User: The target is the peptidoglycan binding-like domain-containing protein from Microvirga, and a small two-helix protein is the starting binder.
Target sequence: MGNLQDAQRRVARAQEEVTHLEHLRVRLSEAVDRAQAQLGRRPDPVPQSSSAAALPPNPSITPSQQQIRTAQEALTALGYGRLEADGVMGPGTRAAVEAFERARGLTVTGELTSRTAEALEEAAGISPR
Starting binder sequence: PPFMSGRDRRLEAARFQAIMLRIDIALLAQRRRRMLRDSGAFSGRQRRDYNRLIREVLRRAAQ

Co-folded model of the target and the binder:
Amino acid sequence: MGNLQDAQRRVARAQEEVTHLEHLRVRLSEAVDRAQAQLGRRPDPVPQSSSAAALPPNPSITPSQQQIRTAQEALTALGYGRLEADGVMGPGTRAAVEAFERARGLTVTGELTSRTAEALEEAAGISPR
Amino acid sequence: PPFMSGRDRRLEAARFQAIMLRIDIALLAQRRRRMLRDSGAFSGRQRRDYNRLIREVLRRAAQ
Repeated sequence: MGNLQDAQRRVARAQEEVTHLEHLRVRLSEAVDRAQAQLGRRPDPVPQSSSAAALPPNPSITPSQQQIRTAQEALTALGYGRLEADGVMGPGTRAAVEAFERARGLTVTGELTSRTAEALEEAAGISPR
Repeated sequence: PPFMSGRDRRLEAARFQAIMLRIDIALLAQRRRRMLRDSGAFSGRQRRDYNRLIREVLRRAAQ
């Protein structure tokens, strides 16, 4: 059935994109560690992905602790708070998300939804510099 | 079906993860560009080589 094969291909392509991005992150992190060592600084511990399996046993949209840390860093860099990147959706983090959602004209949820993550990606944007 | 299938959940989870990885890469790149710009420990050639890598990674991440 063509619709089933199309759905399976979309899943496979999305999973390949994640793998590609993970490899890019590792390459960049390794190069950064080399540069940091040249400065005489101790390398930061490499964040470990806690996912041990290729697929989670219960795939969901609920953000992981690491994904919350990334959002906290992004919100702080964008000026929506001085958030500790502890991976906890506490009141300060929710308030920063709400402020960001308001500034972007989004439905104000206070949650790291897919829509809000897309807006964070746009705001964090890849600078040519 | 009224419920999201296992395939649909995997697709949405993968798409969300890709978004979050691109943000993480962008933040890492921004922090390290600042370090390269502000430090005097790098030669002009080292700065160019490192920035070329960052630019290539960011370009590939955005495709």
The structures and binding effects discussed here are all computed; plausible as they may be, none has been measured.
The first mutation is L58M, in the binder's helix 2, where L58 only grazes the target's I126 and S127. We are deciding which designs to keep, so should this mutant bind worse than the incumbent, the starting design?

Reply: No, it is predicted to bind about as well, so the incumbent stays. M58 now rests against the target's I126. Swapping one flexible hydrophobic side chain for another at the edge of the interface probably changes little.

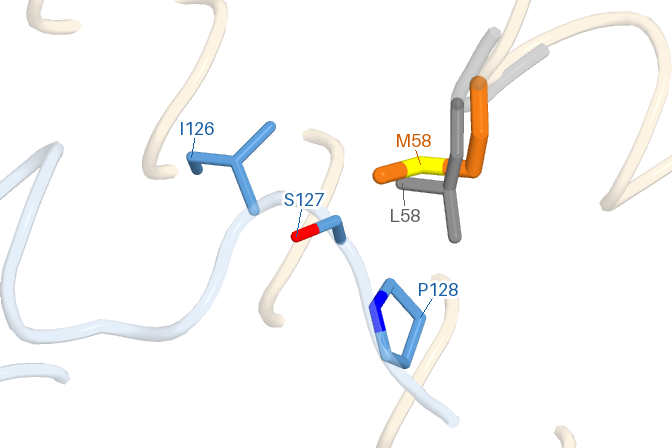
L58M in close-up, with the old side chain gray, the new one orange and the target's I126, S127 and P128 blue. The close-ups each come from a single predicted structure, whose polar contacts are dashed; the description keeps to bonds found in a majority of the models.

User: Next come I25W and R60W together. I25, in helix 1, packs against the target's R25. R60, in helix 2, packs on the target's L24 but sits near the like-charged R27. Is the pair deleterious to binding?

Reply: Yes, strongly so by prediction, and the incumbent stays. Neither tryptophan keeps a steady contact with the target. Elsewhere, the binder's Q30 and A41 lose their hydrogen bonds to the target, while E12 gains one to the target's S114. The likely trouble is bulk that the site can't accommodate, but the pair doesn't show which tryptophan matters more.

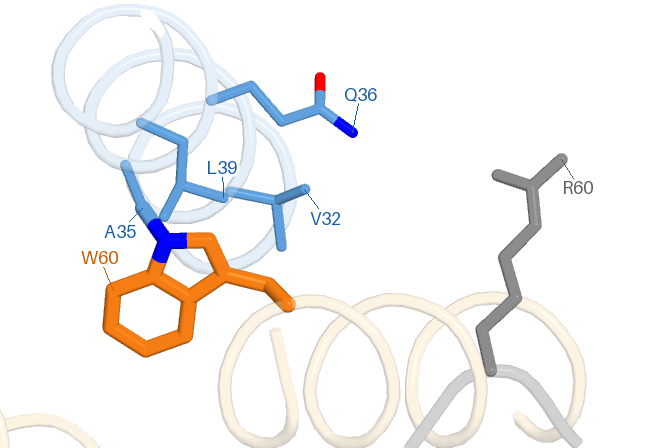
R60W beside the target's V32, A35, Q36 and L39, with the old binder laid onto the new pose.

User: Take Q46V in helix 2. Q46 hydrogen-bonds to the target's Q38. Is this mutant worse than the incumbent?

Reply: Yes, it is predicted to be worse, and it is not carried forward. V46 has no steady contact with the target. The neighboring backbone hydrogen bond from the binder's A41 to the same Q38 also disappears, as does V57's packing on the target's L24. A likely reason is that valine's side chain cannot hydrogen-bond, leaving the polar Q38 without its partner.

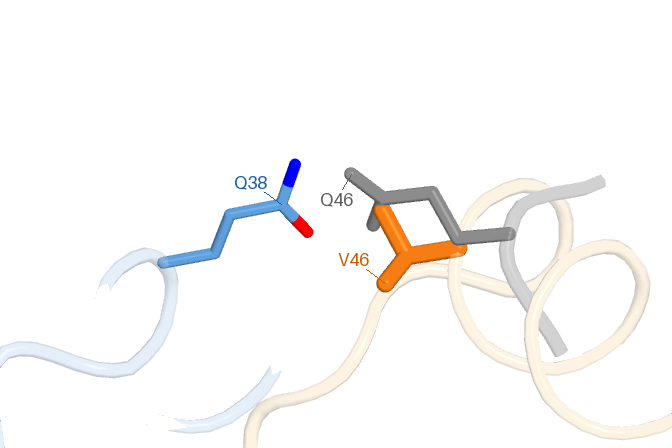
Q46V in close-up, facing the target's Q38.

User: True or false: Q30F would cost the binder some of its binding? In helix 1, Q30's side chain hydrogen-bonds to the backbone of the target's A124.

Reply: False; binding is predicted to hold at about the same level, and the incumbent remains. F30 loses that hydrogen bond and finds no steady contact of its own. In the new model, though, the binder's R31 forms a salt bridge with the target's E73, and R32 packs on A35. Those gains may offset the loss.

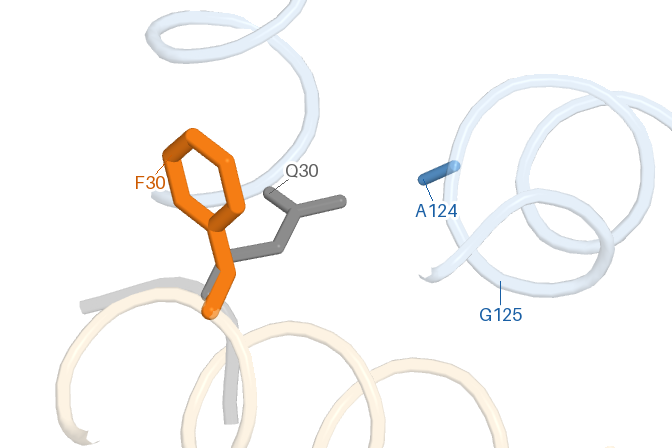
Q30F in close-up, near the target's A124 and G125.

User: Now L28R, also in helix 1. The binder's L28 packs on the target's own L28 and on S29. Should this mutant bind worse than the incumbent?

Reply: No, about the same is expected, so nothing changes hands. R28 leaves those two residues and lies along the target's R25, a like-charged neighbor. Some hydrogen bonds vanish, including Q30's to A124, while Y50 gains one to Q38 and R31 gains a salt bridge with E73. The gains and losses may roughly cancel.

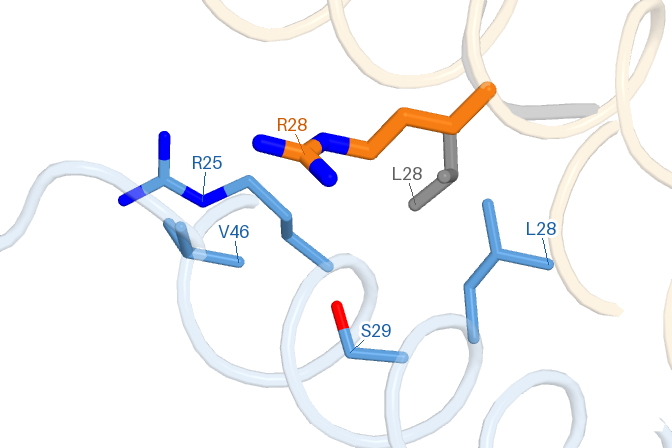
L28R in close-up, with the target's R25, L28, S29 and V46.

User: R15S comes next. R15, in helix 1, sits close to the target's R10, which has the same charge. Is the mutation deleterious?

Reply: No, it is predicted to be neutral, and the incumbent stays. S15 makes only a glancing contact with the target's A14. Removing the like charge probably relieves some repulsion, but small, polar serine offers little in its place.

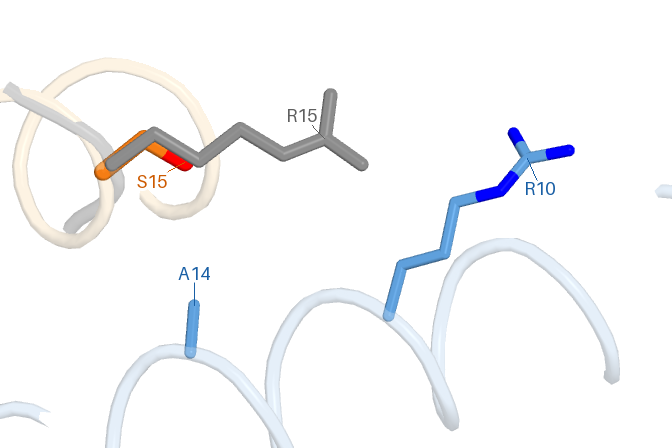
R15S in close-up, with the target's R10 and A14.

User: Then R22F and L27F together, both in helix 1. R22 forms salt bridges with the target's E17 and E121 and packs on L21. L27 packs on the target's E73 and A74. Is this double mutant worse than the incumbent?

Reply: Yes, far worse by prediction, and it is dropped. The model no longer places either phenylalanine reliably, so there are no new contacts to interpret. Phenylalanine can't replace arginine's charge opposite two acidic residues, which is a plausible cause, but this mutant alone can't separate the two mutations.

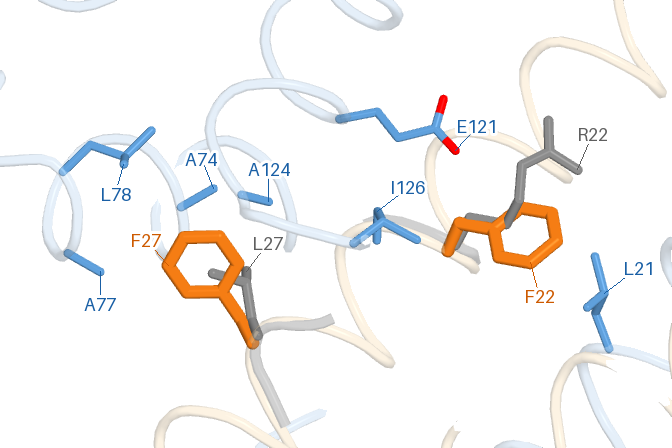
R22F and L27F in close-up, with the target's L21, A74, A77, L78, E121, A124 and I126.

User: True or false: M20Q would cost the binder some of its binding? M20 lies in helix 1 and packs on the target's Q67, T70, A71 and L112.

Reply: True, and the predicted loss is large; the incumbent stays. Q20 still touches Q67 and T70, and even gains a hydrogen bond to T70, but its contacts with A71 and L112 are gone. The binder's F16 also lets go of L112, and Q17 loses its hydrogen bond to Q67. Polar glutamine is probably a poor substitute for methionine against a partly hydrophobic surface.

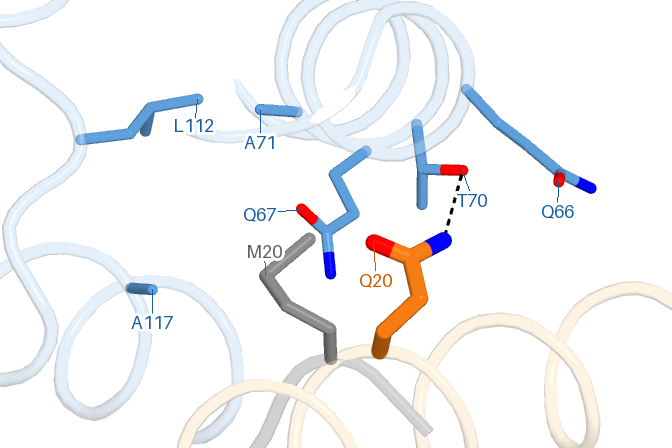
M20Q in close-up, with the target's Q66, Q67, T70, A71, L112 and A117.

User: Consider L53I in helix 2, where L53 has only slight contact with the target's R27 and A31. Should this mutant bind worse than the incumbent?

Reply: No, it is predicted to bind better, and it becomes the new incumbent. I53 packs properly on the target's A31, although the binder's Y50 gives up its own contact there. The two side chains are equally hydrophobic in character, so the gain may come from isoleucine's shape suiting this spot.

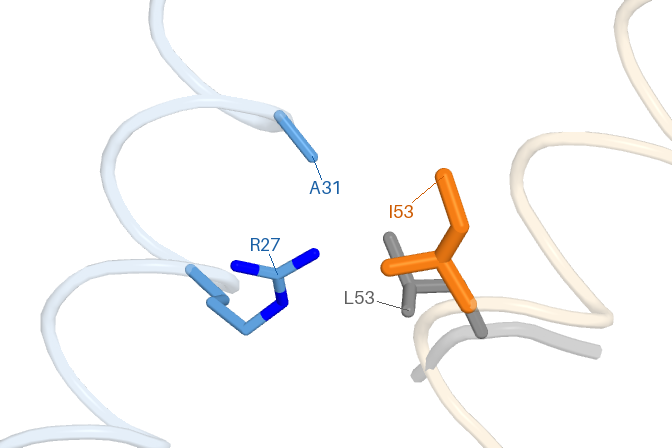
L53I in close-up, with the target's R27 and A31.

User: With I53 in place, R10E reverses a charge in helix 1. In this incumbent, R10 lightly touches the target's V11 and Q15. Is the mutation deleterious?

Reply: Yes, binding is predicted to be worse, so the incumbent with I53 stays. E10 actually packs on V11, so the contacts don't explain the loss. The reversed charge may be responsible, but that is only a guess.

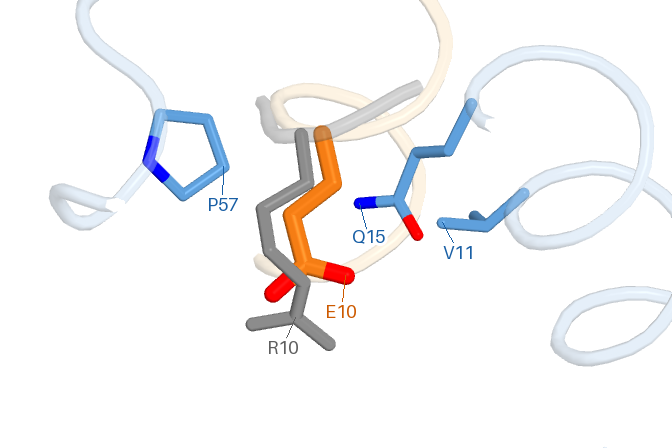
R10E in close-up, with the target's V11, Q15 and P57.

User: Next, F16L and R32L together, both in helix 1. F16 packs on the target's P63, Q67, L112, S114 and A117, and R32 packs on V32. Is this double mutant worse than the incumbent?

Reply: No, it is predicted to be better, and it becomes the incumbent, carrying L16, L32 and I53. L16 keeps only the contact with Q67, while L32 still packs on V32. The binder's Y50 regains A31 and hydrogen-bonds to the backbone of A35. An uncharged leucine may suit V32 better than arginine does, but the two mutations came together, so neither can claim the credit.

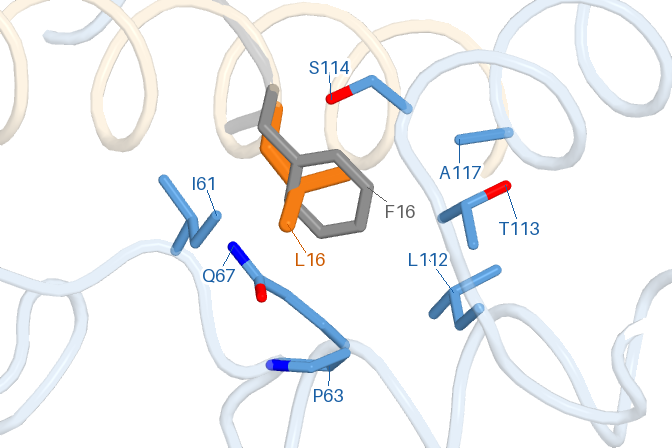
F16L in close-up, with the target's I61, P63, Q67, L112, T113, S114 and A117.

User: True or false: A29Q plus A41K would cost this new incumbent some of its binding? A29, in helix 1, barely meets the target's L28. A41, in the loop, makes a backbone hydrogen bond to Q38.

Reply: False; binding is predicted to be retained at about the same level, and the incumbent stays. Q29 touches L28 no more than alanine did. K41 packs on the target's L39 but loses the backbone hydrogen bond, while the binder's Y50 gains one to Q38. That exchange may explain the even result.

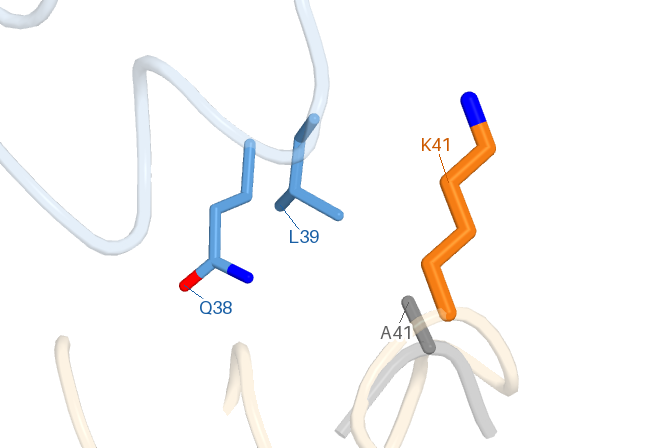
A41K in close-up, with the target's Q38 and L39.

User: Now R9Y and L11E, near the start of helix 1. R9 just reaches the target's P59, and L11 packs on R10 and V11. Should this double mutant bind worse than the incumbent?

Reply: No, about the same is predicted, and the incumbent is unchanged. Y9 packs on P59 and I61, and E11 forms a salt bridge with the target's R10, as expected for opposite charges. E11 loses V11, however, and the contacts don't show why the additions bring no overall gain.

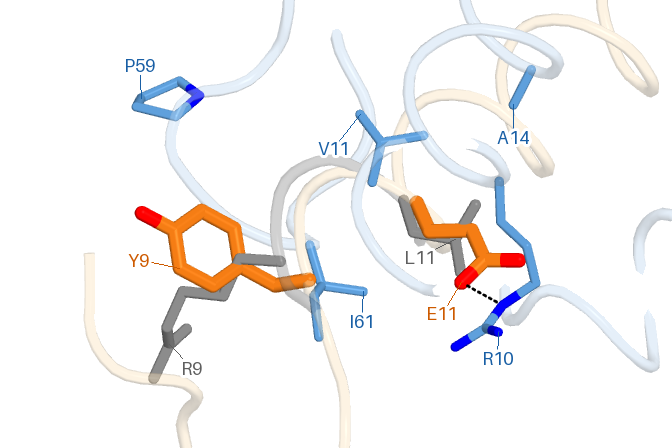
R9Y and L11E in close-up, with the target's R10, V11, A14, P59 and I61.

User: Try Q17W in helix 1. Q17 packs on the target's V18 and hydrogen-bonds to Q67. Is the mutation deleterious?

Reply: Yes, it is predicted to weaken binding, and it is not kept. W17 still packs on V18 and adds P56, but the hydrogen bond to Q67 is lost. The binder's L16 and I53 also lose their contacts with Q67 and A31. Large tryptophan may disturb its surroundings more than its extra contact repays.

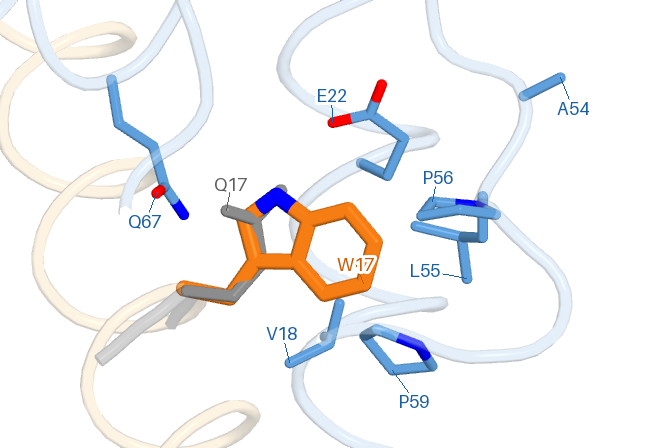
Q17W in close-up, with the target's V18, E22, A54, L55, P56, P59 and Q67.

User: A13I is also in helix 1, where A13 barely reaches the target's L55 and S60. Is this mutant worse than the incumbent?

Reply: No, it is predicted to be equivalent, so the incumbent stays. The larger I13 packs on the target's I61, a sensible hydrophobic pairing, but one added contact at this spot seems to be worth little.

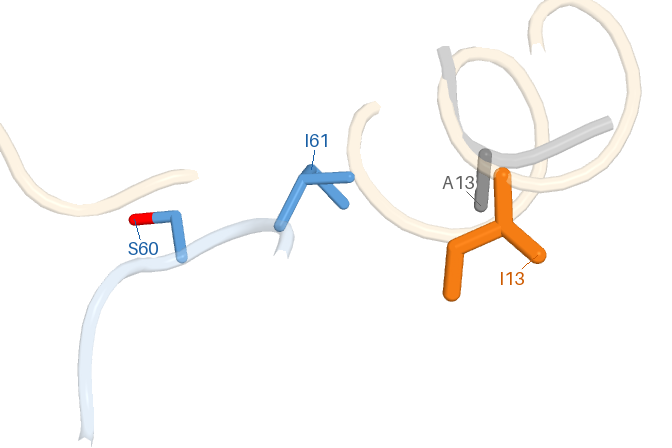
A13I in close-up, with the target's S60 and I61.

User: True or false: L27F with Y50M would cost the binder some of its binding? L27, in helix 1, packs on the target's E73 and A74. Y50, in helix 2, packs on A31 and A35 and hydrogen-bonds to the backbone of A35.

Reply: False; the prediction is about the same binding, and the incumbent stays. F27 keeps both contacts and adds A77. M50 keeps A35 but can't supply tyrosine's hydrogen bond. The larger F27 may compensate for that, though the pair can't prove it.

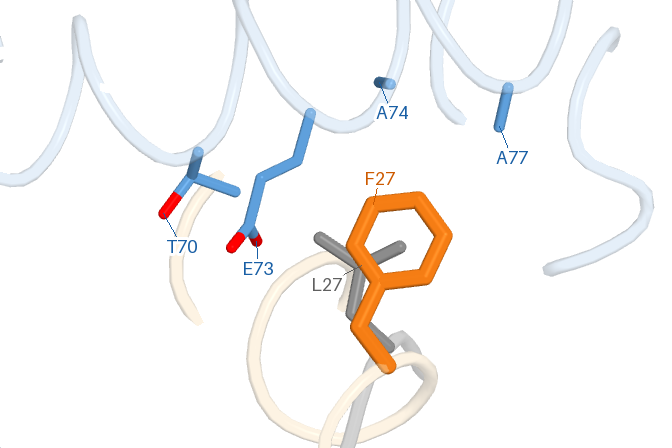
L27F in close-up, with the target's T70, E73, A74 and A77.

User: Finally, I25D returns to helix 1, where I25 packs on the target's R25. Should this mutant bind worse than the incumbent?

Reply: Yes, far worse by prediction, so the incumbent is kept. D25 touches R25 and L28, yet no salt bridge with R25 appears despite the opposite charges. The binder's L28 loses S29 and V32, and Y50 loses its hydrogen bond to A35. Replacing a hydrophobic side chain with a small charged one is the likely problem.

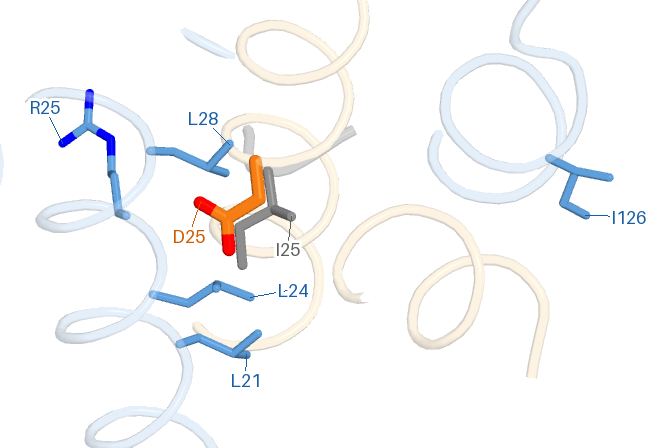
I25D in close-up, with the target's L21, L24, R25, L28 and I126.

User: Which design is best overall, and how does it compare with the start?

Reply: The best is the incumbent carrying F16L, R32L and L53I, and it is predicted to bind far better than the starting design.
Final binder sequence: PPFMSGRDRRLEAARLQAIMLRIDIALLAQRLRRMLRDSGAFSGRQRRDYNRIIREVLRRAAQ

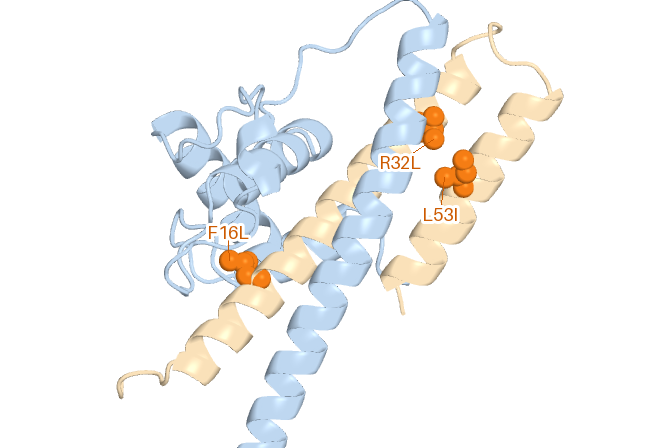
The whole final complex, with the target pale blue, the binder pale orange and the side chains that differ from the start shown as orange spheres.

User: So what does this target want from a binder?

Reply: The predictions favor a helix 1 that keeps its hydrophobic contacts and places polar groups where the target can answer them. M20 should stay hydrophobic to cover Q67, T70, A71 and L112, since glutamine there is very costly. Position 25 favors isoleucine: aspartate fails badly alone, and tryptophan fails alongside R60W.

R22 is best kept positive to pair with the target's E17 and E121. R22F was tried only with L27F, but L27F is tolerated in the later pairing with Y50M, so suspicion falls on losing the arginine. Q17 and Q46 should keep their hydrogen bonds to Q67 and Q38; tryptophan at the first and valine at the second both weaken predicted binding. R10 should not become glutamate, though the reason is unclear.

In helix 2, isoleucine at 53 is favored against A31. Leucines at 16 and 32 are favored as a pair, with their separate shares unknown. Single mutations at 13, 15, 28, 30 and 58 look tolerated, which leaves room for change but promises no gain. Above all, avoid judging a mutation by its new contacts alone: Q20, W17 and D25 all gain some, and all are predicted to bind worse.